# A Nanobody Meets the Aromatic Face of a DUF1905 Protein

A phenylalanine sits between two glycines in a loop of our target, a DUF1905 domain-containing protein from Nocardioides. Nearby strands carry more aromatic rings, and a nanobody is modeled against this surface.

Target sequence: MESAAAGGEPDGGGTWEFEAEPWPYETGSWVFVTLPEDVDEEVRLLSGPRRGFGSVRVEVSCGSSTWSTSVFPSADGFVLPLKAAVRRAELLEVGSPARFTLRLL

Starting nanobody: QVQLQESGGGLVQAGGSLRLSCAASGNTSSILALGWYRQAPGKEREFVAAILGEGITNYADSVKGRFTISRDNAKNTVYLQMNSLKPEDTAVYYCASEDGKYWGQGTQVTVSS

Predicted structure:
């Protein structure tokens, strides 16, 4: 995999494209992607001071699916939860990189 | 649709411990993350801790290292273990969903010196 995570498009008022590999949380059915470091940094800068749980509301696209969710802070940066319905619709598999578009809400 | 019920509050001396519980019922599949806020008299409600899924956690700096949030998915219950309690931890503690749609009624924690 090349450095496809070298950041999203700087235009668009908080919209990024990136490639990321889905990973499962250790003991459950939750699956996530971690935002690449440069996207994580820009989301943090453009979303302003942390409020509430520290999460940031976003709209996400992958393939033909678009949905609203939140990215959550973790030790390794923001994580994006992937719903089971989206994983089924877009054939997202643990360990197989996929391309996402993320927009601040 | 979703109901959150806190329990476990009470009076405790400084240095002591309490464990709060937040039981979720109803259509809980819509709940992405659960967490705790607290509100002391005359102050704004402030974030304490949150848990996403089974163990992705976030804490306010003022409680980090003293409080631990955890989740028992089989019981749809989130716990807040509060250790090394200080008088400034005195507040009503509220369980809430990440989107702010659902809130519990609150449970009082009072820490005496």
């Amino acid at each position: 995999m090349e450095s496809a995570a070298a950041g999203g498009e700087p235009d668009g008022g908080g919209t990024w494209e990136f490639e990321a590999e889905p990973w499962p949380y250790e003991t459950g059915s939750w699956v996530f992607v971690t935002l690449p470091e440069d996207v994580d940094e820009e989301v943090r800068l453009l979303s302003g001071p942390r409020r509430g749980f520290g999460s940031v509301r976003v709209e996400v696209s992958c393939g033909s699916s678009t949905w609203s969710t939140s990215v959550f802070p973790s030790a390794d940066g923001f994580v994006l939860p992937l719903k089971a319905a989206v994983r089924r619709a877009e054939l997202l598999e643990v360990g197989s990189p996929a391309r996402f578009t993320l927009r601040l809400l | 649709q979703v109901q959150l019920q806190e329990s476990g509050g009470g009076l405790v001396q400084a240095g002591g411990s309490l464990r709060l519980s937040c039981a979720a019922s109803g259509n809980t599949s819509s709940i992405l993350a659960l967490g705790w806020y607290r509100q002391a008299p005359g102050k704004e409600r402030e974030f304490v801790a949150a848990i996403l899924g089974e163990g992705i956690t976030n804490y306010a700096d003022s409680v980090k290292g003293r409080f631990t949030i955890s989740r028992d998915n089989a019981k749809n219950t989130v716990y807040l273990q509060m250790n090394s309690l200080k008088p400034e931890d005195t507040a009503v503690y509220y369980c809430a969903s990440e989107d702010g749609k659902y809130w519990g009624q609150g449970t009082q924690v009072t820490v005496s010196s």

The structures and binding outcomes here are all predictions from modeled complexes, not measurements. Numbering runs sequentially along each chain rather than following an antibody scheme. Mutations are always in the binder, and each variant is compared with the working design, the best one so far.

## CDR3 and the loop phenylalanine

With p.Ser97Asn and p.Glu98Tyr, the binder is expected to bind far less tightly. In the starting design, its Glu98 lies against target Phe53, the loop phenylalanine, and Phe72, while hydrogen bonding to target Ser55 and Ser70. Its Ser97 only grazes target Phe53. A tyrosine may be too bulky to replace the glutamate, but the variant has no reliable pose to inspect.

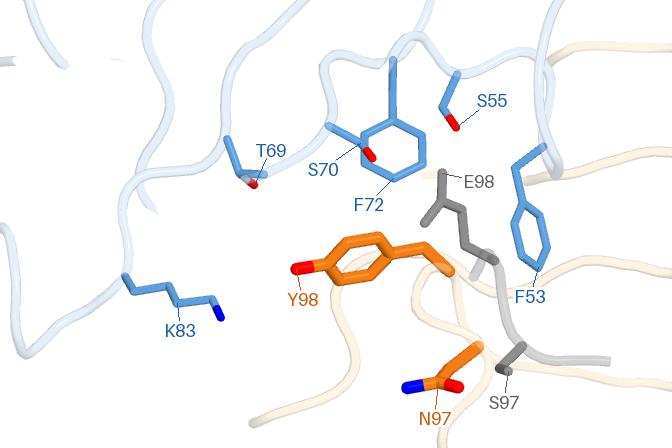
The p.Ser97Asn and p.Glu98Tyr sites near target Phe53, Ser55, Ser70 and Phe72, with old side chains gray, new ones orange and target residues blue. Throughout, dashed lines are the polar contacts of just the one model drawn; the text follows the consensus of the predictions, so the two can differ.

## CDR1 and CDR2 across the strands

If the binder takes p.Leu52Met and p.Gly53Pro, it is predicted to bind more strongly. Binder Leu52 rests on target Trp30, Phe32 and Phe72; as the pose shifts, methionine lies against target Phe53, Phe72 and Pro73. Proline replaces a glycine that hardly makes contact and meets target Tyr25, Phe32 and Phe72. A flexible hydrophobic chain beside a rigid ring plausibly suits this aromatic surface. The backbone of binder Ser29 also gains a hydrogen bond to target Trp30. Both mutations enter the working design.

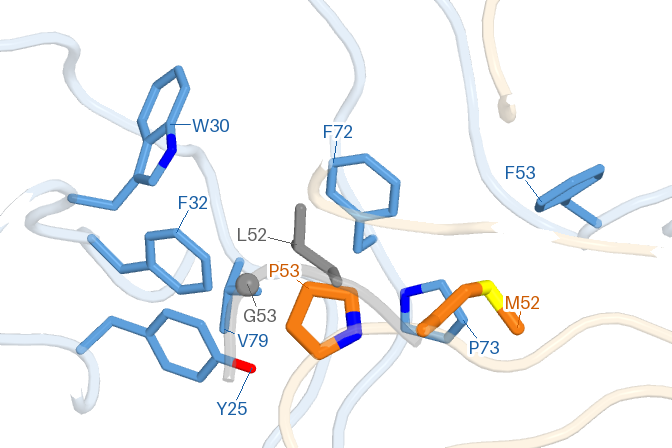
The p.Leu52Met and p.Gly53Pro sites with target Trp30, Phe32, Phe53 and Phe72.

The pair p.Leu32Phe and p.Leu34Glu is likely a wash. In CDR1, the new phenylalanine keeps leucine's contacts with target Trp30, Phe72 and Pro81 but loses target Tyr25 and Phe32. Binder position 34 scarcely reaches the target either way, which may explain why a charge is tolerated. Neither mutation is kept.

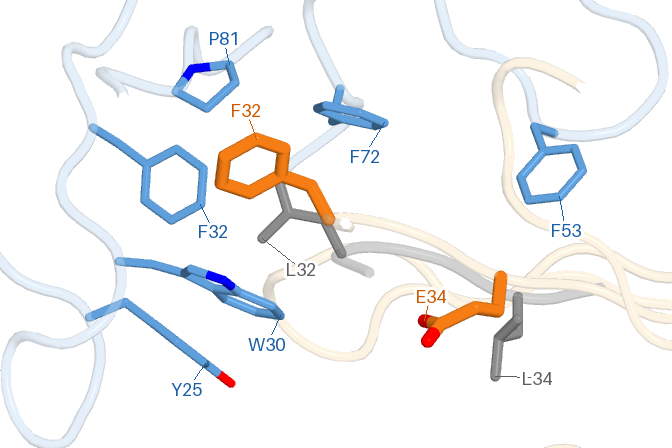
The p.Leu32Phe and p.Leu34Glu sites with target Trp30, Phe53, Phe72 and Pro81.

When p.Glu54Phe and p.Ser97Thr are modeled, the complex is stabilized. Binder Glu54 only skims the target in the working design, whereas phenylalanine settles among target Trp23, Tyr25, Phe32, Ser74 and Val79. Thr97 stays as marginal as the serine. The contacts point to the ring filling a largely hydrophobic patch, though the mutations are not tested separately. Both are carried forward.

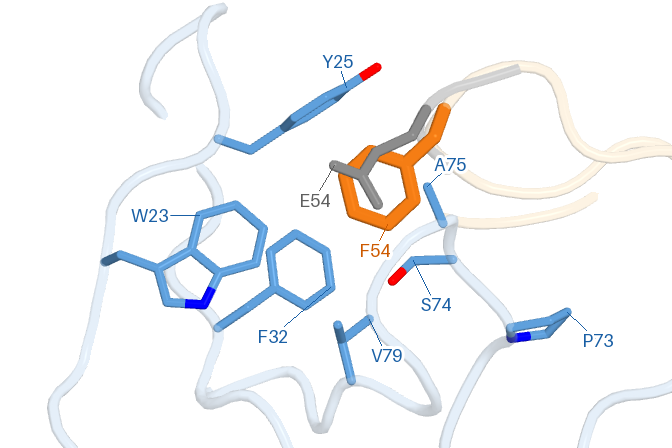
The p.Glu54Phe site with target Trp23, Tyr25, Phe32 and Val79.

Following p.Ser30Thr and p.Ala33Met, predicted binding is much worse than for the working design. Binder position 30 remains barely in touch with target Trp30. Methionine extends alanine's contact with target Phe53 to Phe72, but binder Glu98 loses packing against target Ser55 and Phe72. The longer side chain may crowd its neighbors.

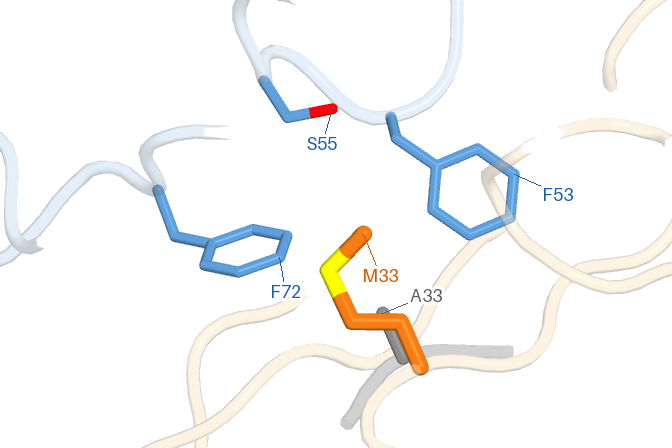
The p.Ala33Met site with target Phe53, Ser55 and Phe72.

## Polar neighbors and hydrophobic contacts

Incorporating p.Asp99Asn is expected to leave affinity about the same. Both side chains only brush target Arg57, so the negative charge at this CDR3 position seems to contribute little. Asp99 stays.

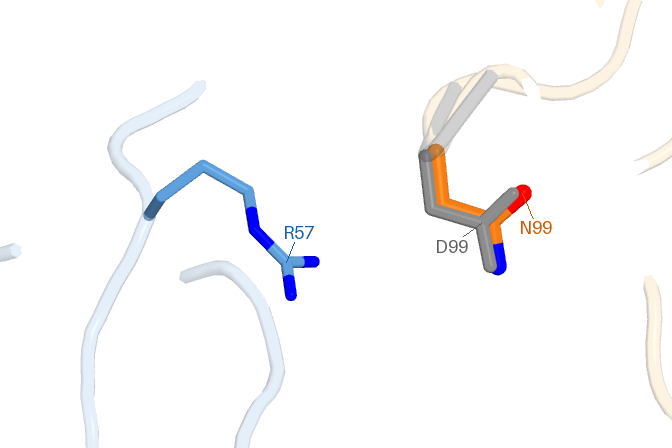
The p.Asp99Asn site with target Arg57.

With p.Leu32Ser and p.Glu98Gly, the binder is expected to bind much less tightly. The pair removes leucine's contacts with target Trp30, Phe72 and Pro81, along with glutamate's packing, hydrogen bonds and salt bridge to target Arg57. No dependable pose emerges, and either loss could be responsible.

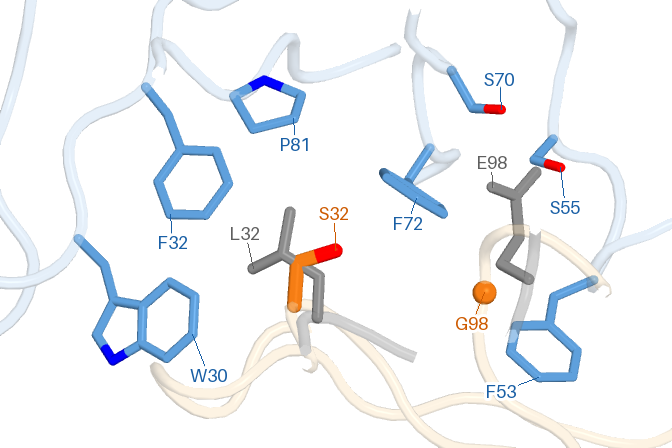
The p.Leu32Ser and p.Glu98Gly sites with target Trp30, Ser55, Phe72 and Pro81.

If the binder carries p.Leu32Ser and p.Met52Trp, it is predicted to bind far more weakly. Serine makes no lasting contact where leucine covers three target residues. Tryptophan keeps methionine's partners and adds target Ser55, but the pose moves and binder Pro53 leaves target Phe72. Lost hydrophobic cover and extra bulk may both matter.

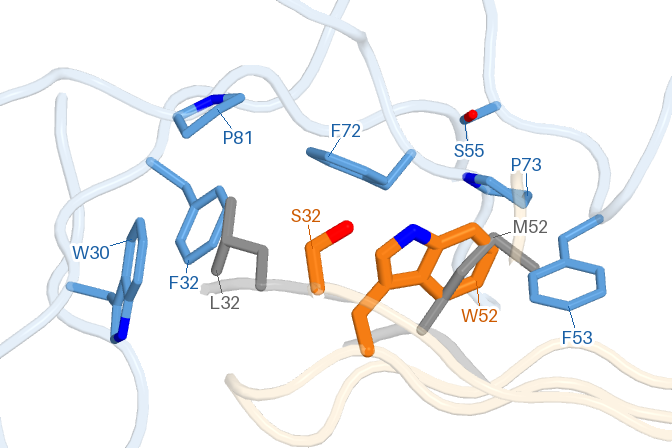
The p.Leu32Ser and p.Met52Trp sites with target Trp30, Phe53, Phe72 and Pro73.

## CDR1 beside target Trp30

Combining p.Ile31Leu and p.Ala33Gln is likely a major setback. Binder position 31 goes from no stable contact to a glancing one with target Trp30. Glutamine trades alanine's contact with target Phe53 for Phe72, and binder Ser29 loses its backbone hydrogen bond. As with methionine, position 33 may lack room for a long side chain.

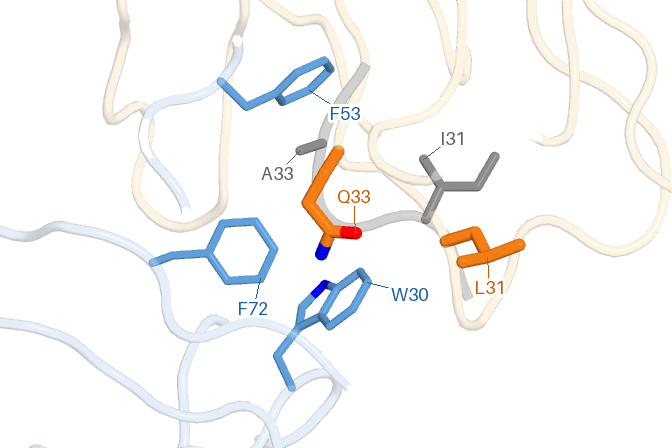
The p.Ile31Leu and p.Ala33Gln sites with target Trp30, Phe53 and Phe72.

When p.Ser30Glu is modeled, the complex is essentially unaffected. Like serine, glutamate grazes target Trp30, and it approaches target Lys83 without forming a salt bridge. This position seems peripheral, and Ser30 stays.

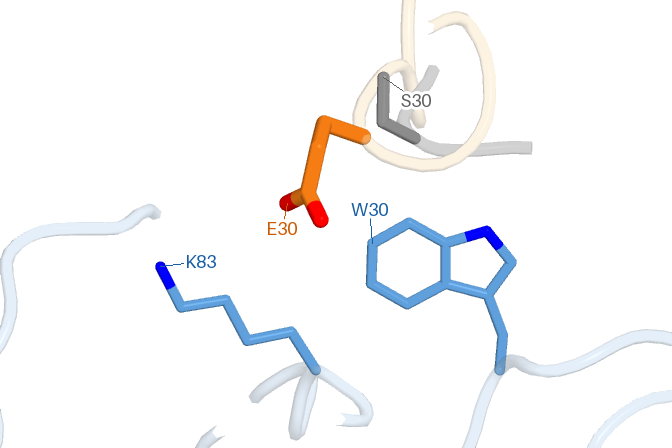
The p.Ser30Glu site with target Trp30 and Lys83.

## The CDR2 turn and its surroundings

Following p.Met52Leu and p.Pro53Gly, the target is predicted to be bound far worse than by the working design. These restore the starting residues. Leucine retains only target Phe72 among methionine's partners, and glycine gives up proline's contacts with target Phe32 and Phe72. Binder Phe54 also loses target Trp23 and Phe32, suggesting that the methionine and proline help position its ring.

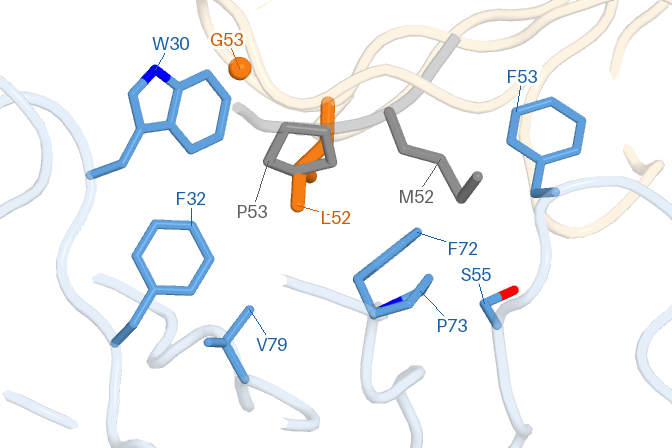
The p.Met52Leu and p.Pro53Gly sites with target Phe32, Phe53, Phe72 and Pro73.

Incorporating p.Pro53Phe and p.Phe54Pro is expected to reduce affinity sharply. The relocated phenylalanine meets target Tyr25, Trp30 and Phe32 but misses proline's partner Phe72. The relocated proline reaches only target Tyr25, with packing and a backbone hydrogen bond, leaving target Trp23 and Val79 behind. The order of these residues evidently matters.

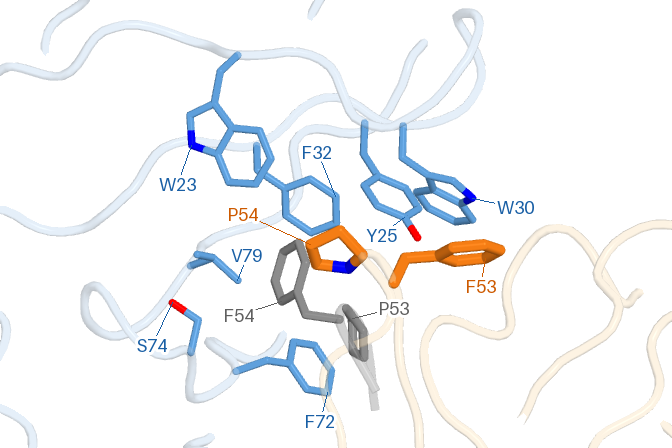
The p.Pro53Phe and p.Phe54Pro sites with target Trp23, Tyr25, Phe32 and Val79.

With p.Ala33Asn and p.Pro53Ala, the binder is expected to bind far less tightly. Asparagine adds a contact with target Phe72, but binder Met52 loses that same ring. Alanine at position 53 drops target Phe32 and Phe72 and merely skims target Tyr25. Crowding at 33 and a looser CDR2 turn are both plausible causes.

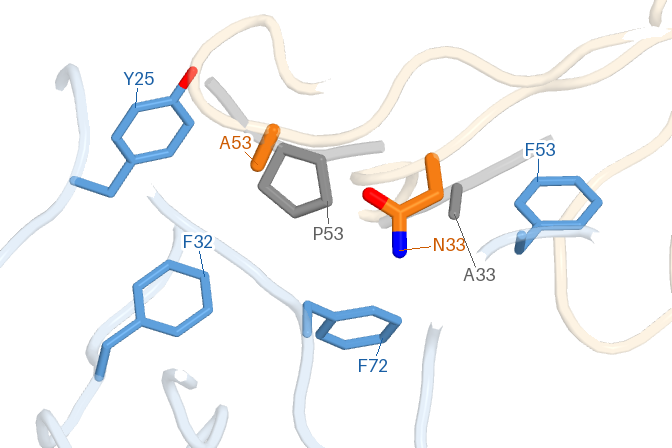
The p.Ala33Asn and p.Pro53Ala sites with target Tyr25, Phe32, Phe53 and Phe72.

If the binder receives p.Gly35Ala and p.Phe54Tyr, it is predicted to bind much more weakly. Alanine presses on target Phe53, which glycine hardly touches, while the binder's framework Tyr37 loses that contact. The new Tyr54 gains a backbone hydrogen bond to target Tyr25 but loses target Phe32 and Val79. Either the methyl or the hydroxyl could be upsetting a close fit.

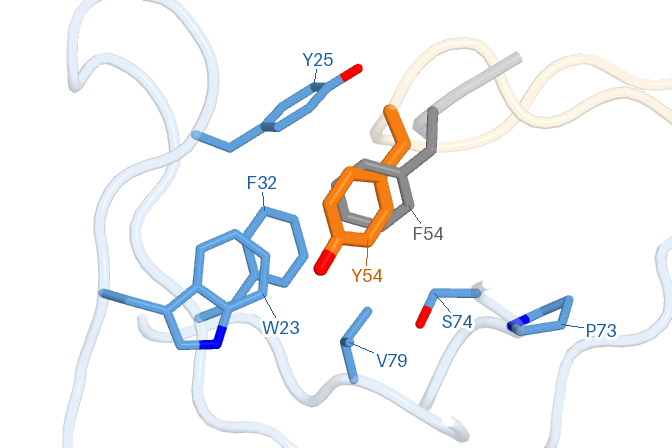
The p.Phe54Tyr site with target Trp23, Tyr25, Phe32 and Val79.

## CDR1 near target Pro81

The mutation p.Leu32Trp is likely an improvement. Tryptophan keeps leucine's contacts with target Trp30, Phe72 and Pro81 and extends to target Lys83. Binder Pro53 now meets target Trp30 and binder Asp99 meets target Arg57, although Glu98 loses its hydrogen bond to target Ser55. The broad indole probably covers this patch more fully than leucine or phenylalanine. This lone mutation earns the credit and joins the working design.

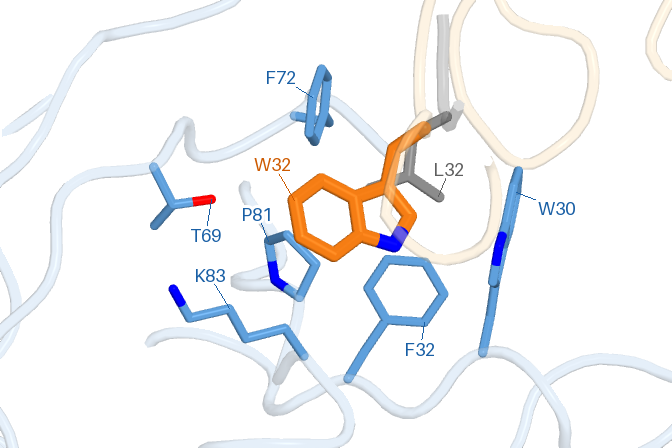
The p.Leu32Trp site with target Trp30, Phe72, Pro81 and Lys83.

## Around the target's glycine-rich loop

When p.Gly35Phe and p.Met52Tyr are modeled, the complex is strongly destabilized. Binder Gly35 lies just within reach of target Phe53, and Met52 rests on target Phe53, Phe72 and Pro73. Two added rings may overfill this space, though without a credible pose that remains a guess.

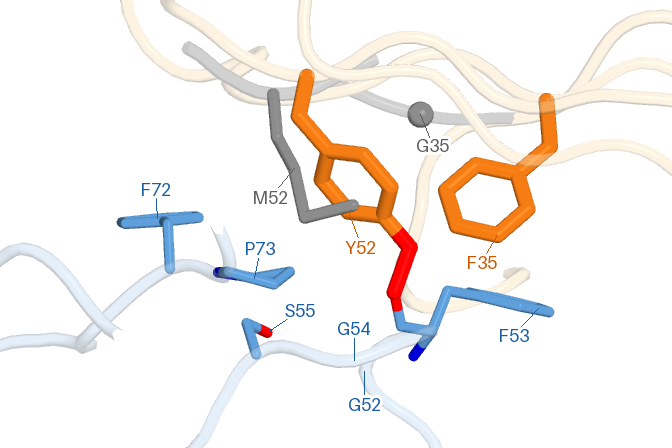
The p.Gly35Phe and p.Met52Tyr sites with target Phe53, Phe72 and Pro73.

Following p.Asn58Phe, predicted binding is far worse than for the working design. Binder Asn58 hydrogen bonds to the backbone of target Gly52. Phenylalanine gains packing against target Phe53, Gly54 and Pro73, but its side chain cannot make that bond. The loop's backbone appears to prefer a compact polar partner here.

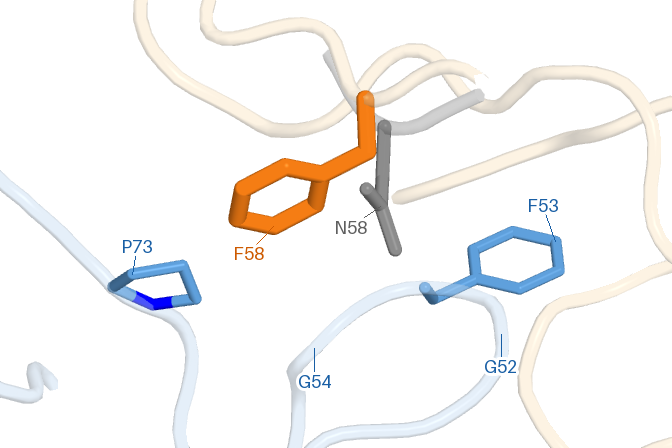
The p.Asn58Phe site with target Gly52, Phe53, Gly54 and Pro73.

Incorporating p.Ala50Ser and p.Met52Pro is expected to lower affinity substantially. Serine keeps alanine's contact with target Phe53, but proline barely reaches target Phe72 and abandons methionine's other partners. Binder Asn58 also moves its hydrogen bond from the backbone of target Gly52 to that of Phe53. Lost reach at position 52 seems the likelier cause.

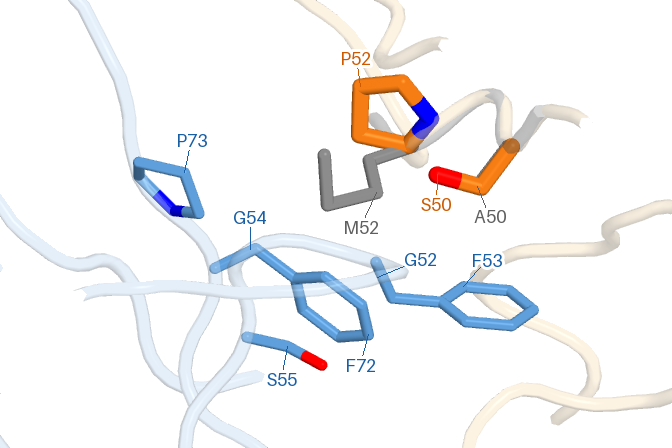
The p.Ala50Ser and p.Met52Pro sites with target Gly52, Phe53, Phe72 and Pro73.

With p.Ser29Gly and p.Gly35Leu, the binder is expected to bind much less tightly. In the working design, Ser29 only brushes target Trp30 and Gly35 only brushes target Phe53. The variant has no trustworthy pose, so contacts cannot explain the result, though it fits the idea that position 35 has no room to spare.

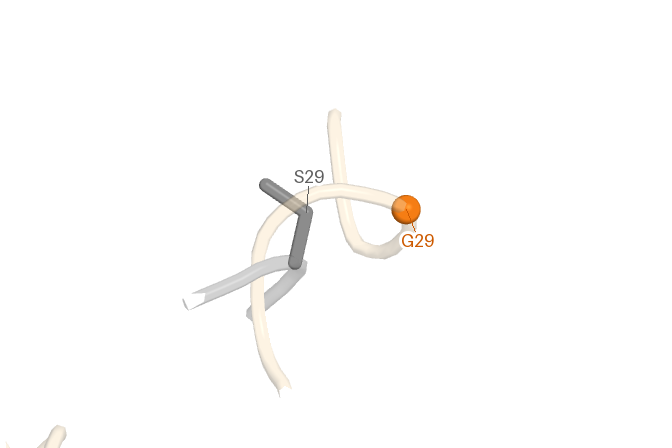
The p.Ser29Gly site, with no target residue close enough to be drawn.

## What this target wants

The best design carries p.Leu32Trp, p.Leu52Met, p.Gly53Pro, p.Glu54Phe and p.Ser97Thr. Its modeled interface is confident, and it is predicted to bind far better than the starting nanobody.

Final nanobody: QVQLQESGGGLVQAGGSLRLSCAASGNTSSIWALGWYRQAPGKEREFVAAIMPFGITNYADSVKGRFTISRDNAKNTVYLQMNSLKPEDTAVYYCATEDGKYWGQGTQVTVSS

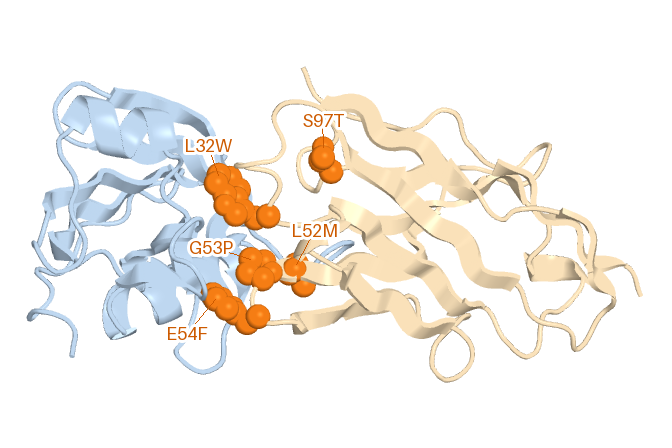
The final complex, with the target pale blue, the binder pale orange and side chains that differ from the start shown as orange spheres.

The predictions favor well-fitted hydrophobic side chains over the target's aromatic strands. Binder position 32 does best with a broad tryptophan against target Trp30, Phe72 and Pro81. CDR2 does best with a flexible methionine at 52 spanning target Phe53, Phe72 and Pro73, a rigid proline at 53, and a phenylalanine at 54 reaching target Trp23, Tyr25, Phe32 and Val79.

Around target Phe53, the predictions favor keeping the binder's small Ala33, Gly35 and Ala50, beside the untested framework rings Tyr37 and Phe47. They also favor Asn58 for its hydrogen bond to the loop backbone, and Glu98 against target Phe53 and Phe72. Binder positions 30, 34 and 99 appear more forgiving.

The changes to avoid are larger residues at 33 or 35, serine at 32, rings at 52 or 58, and replacement of Pro53 or Glu98. Apart from position 58, these warnings come from paired mutations, so they are less certain individually.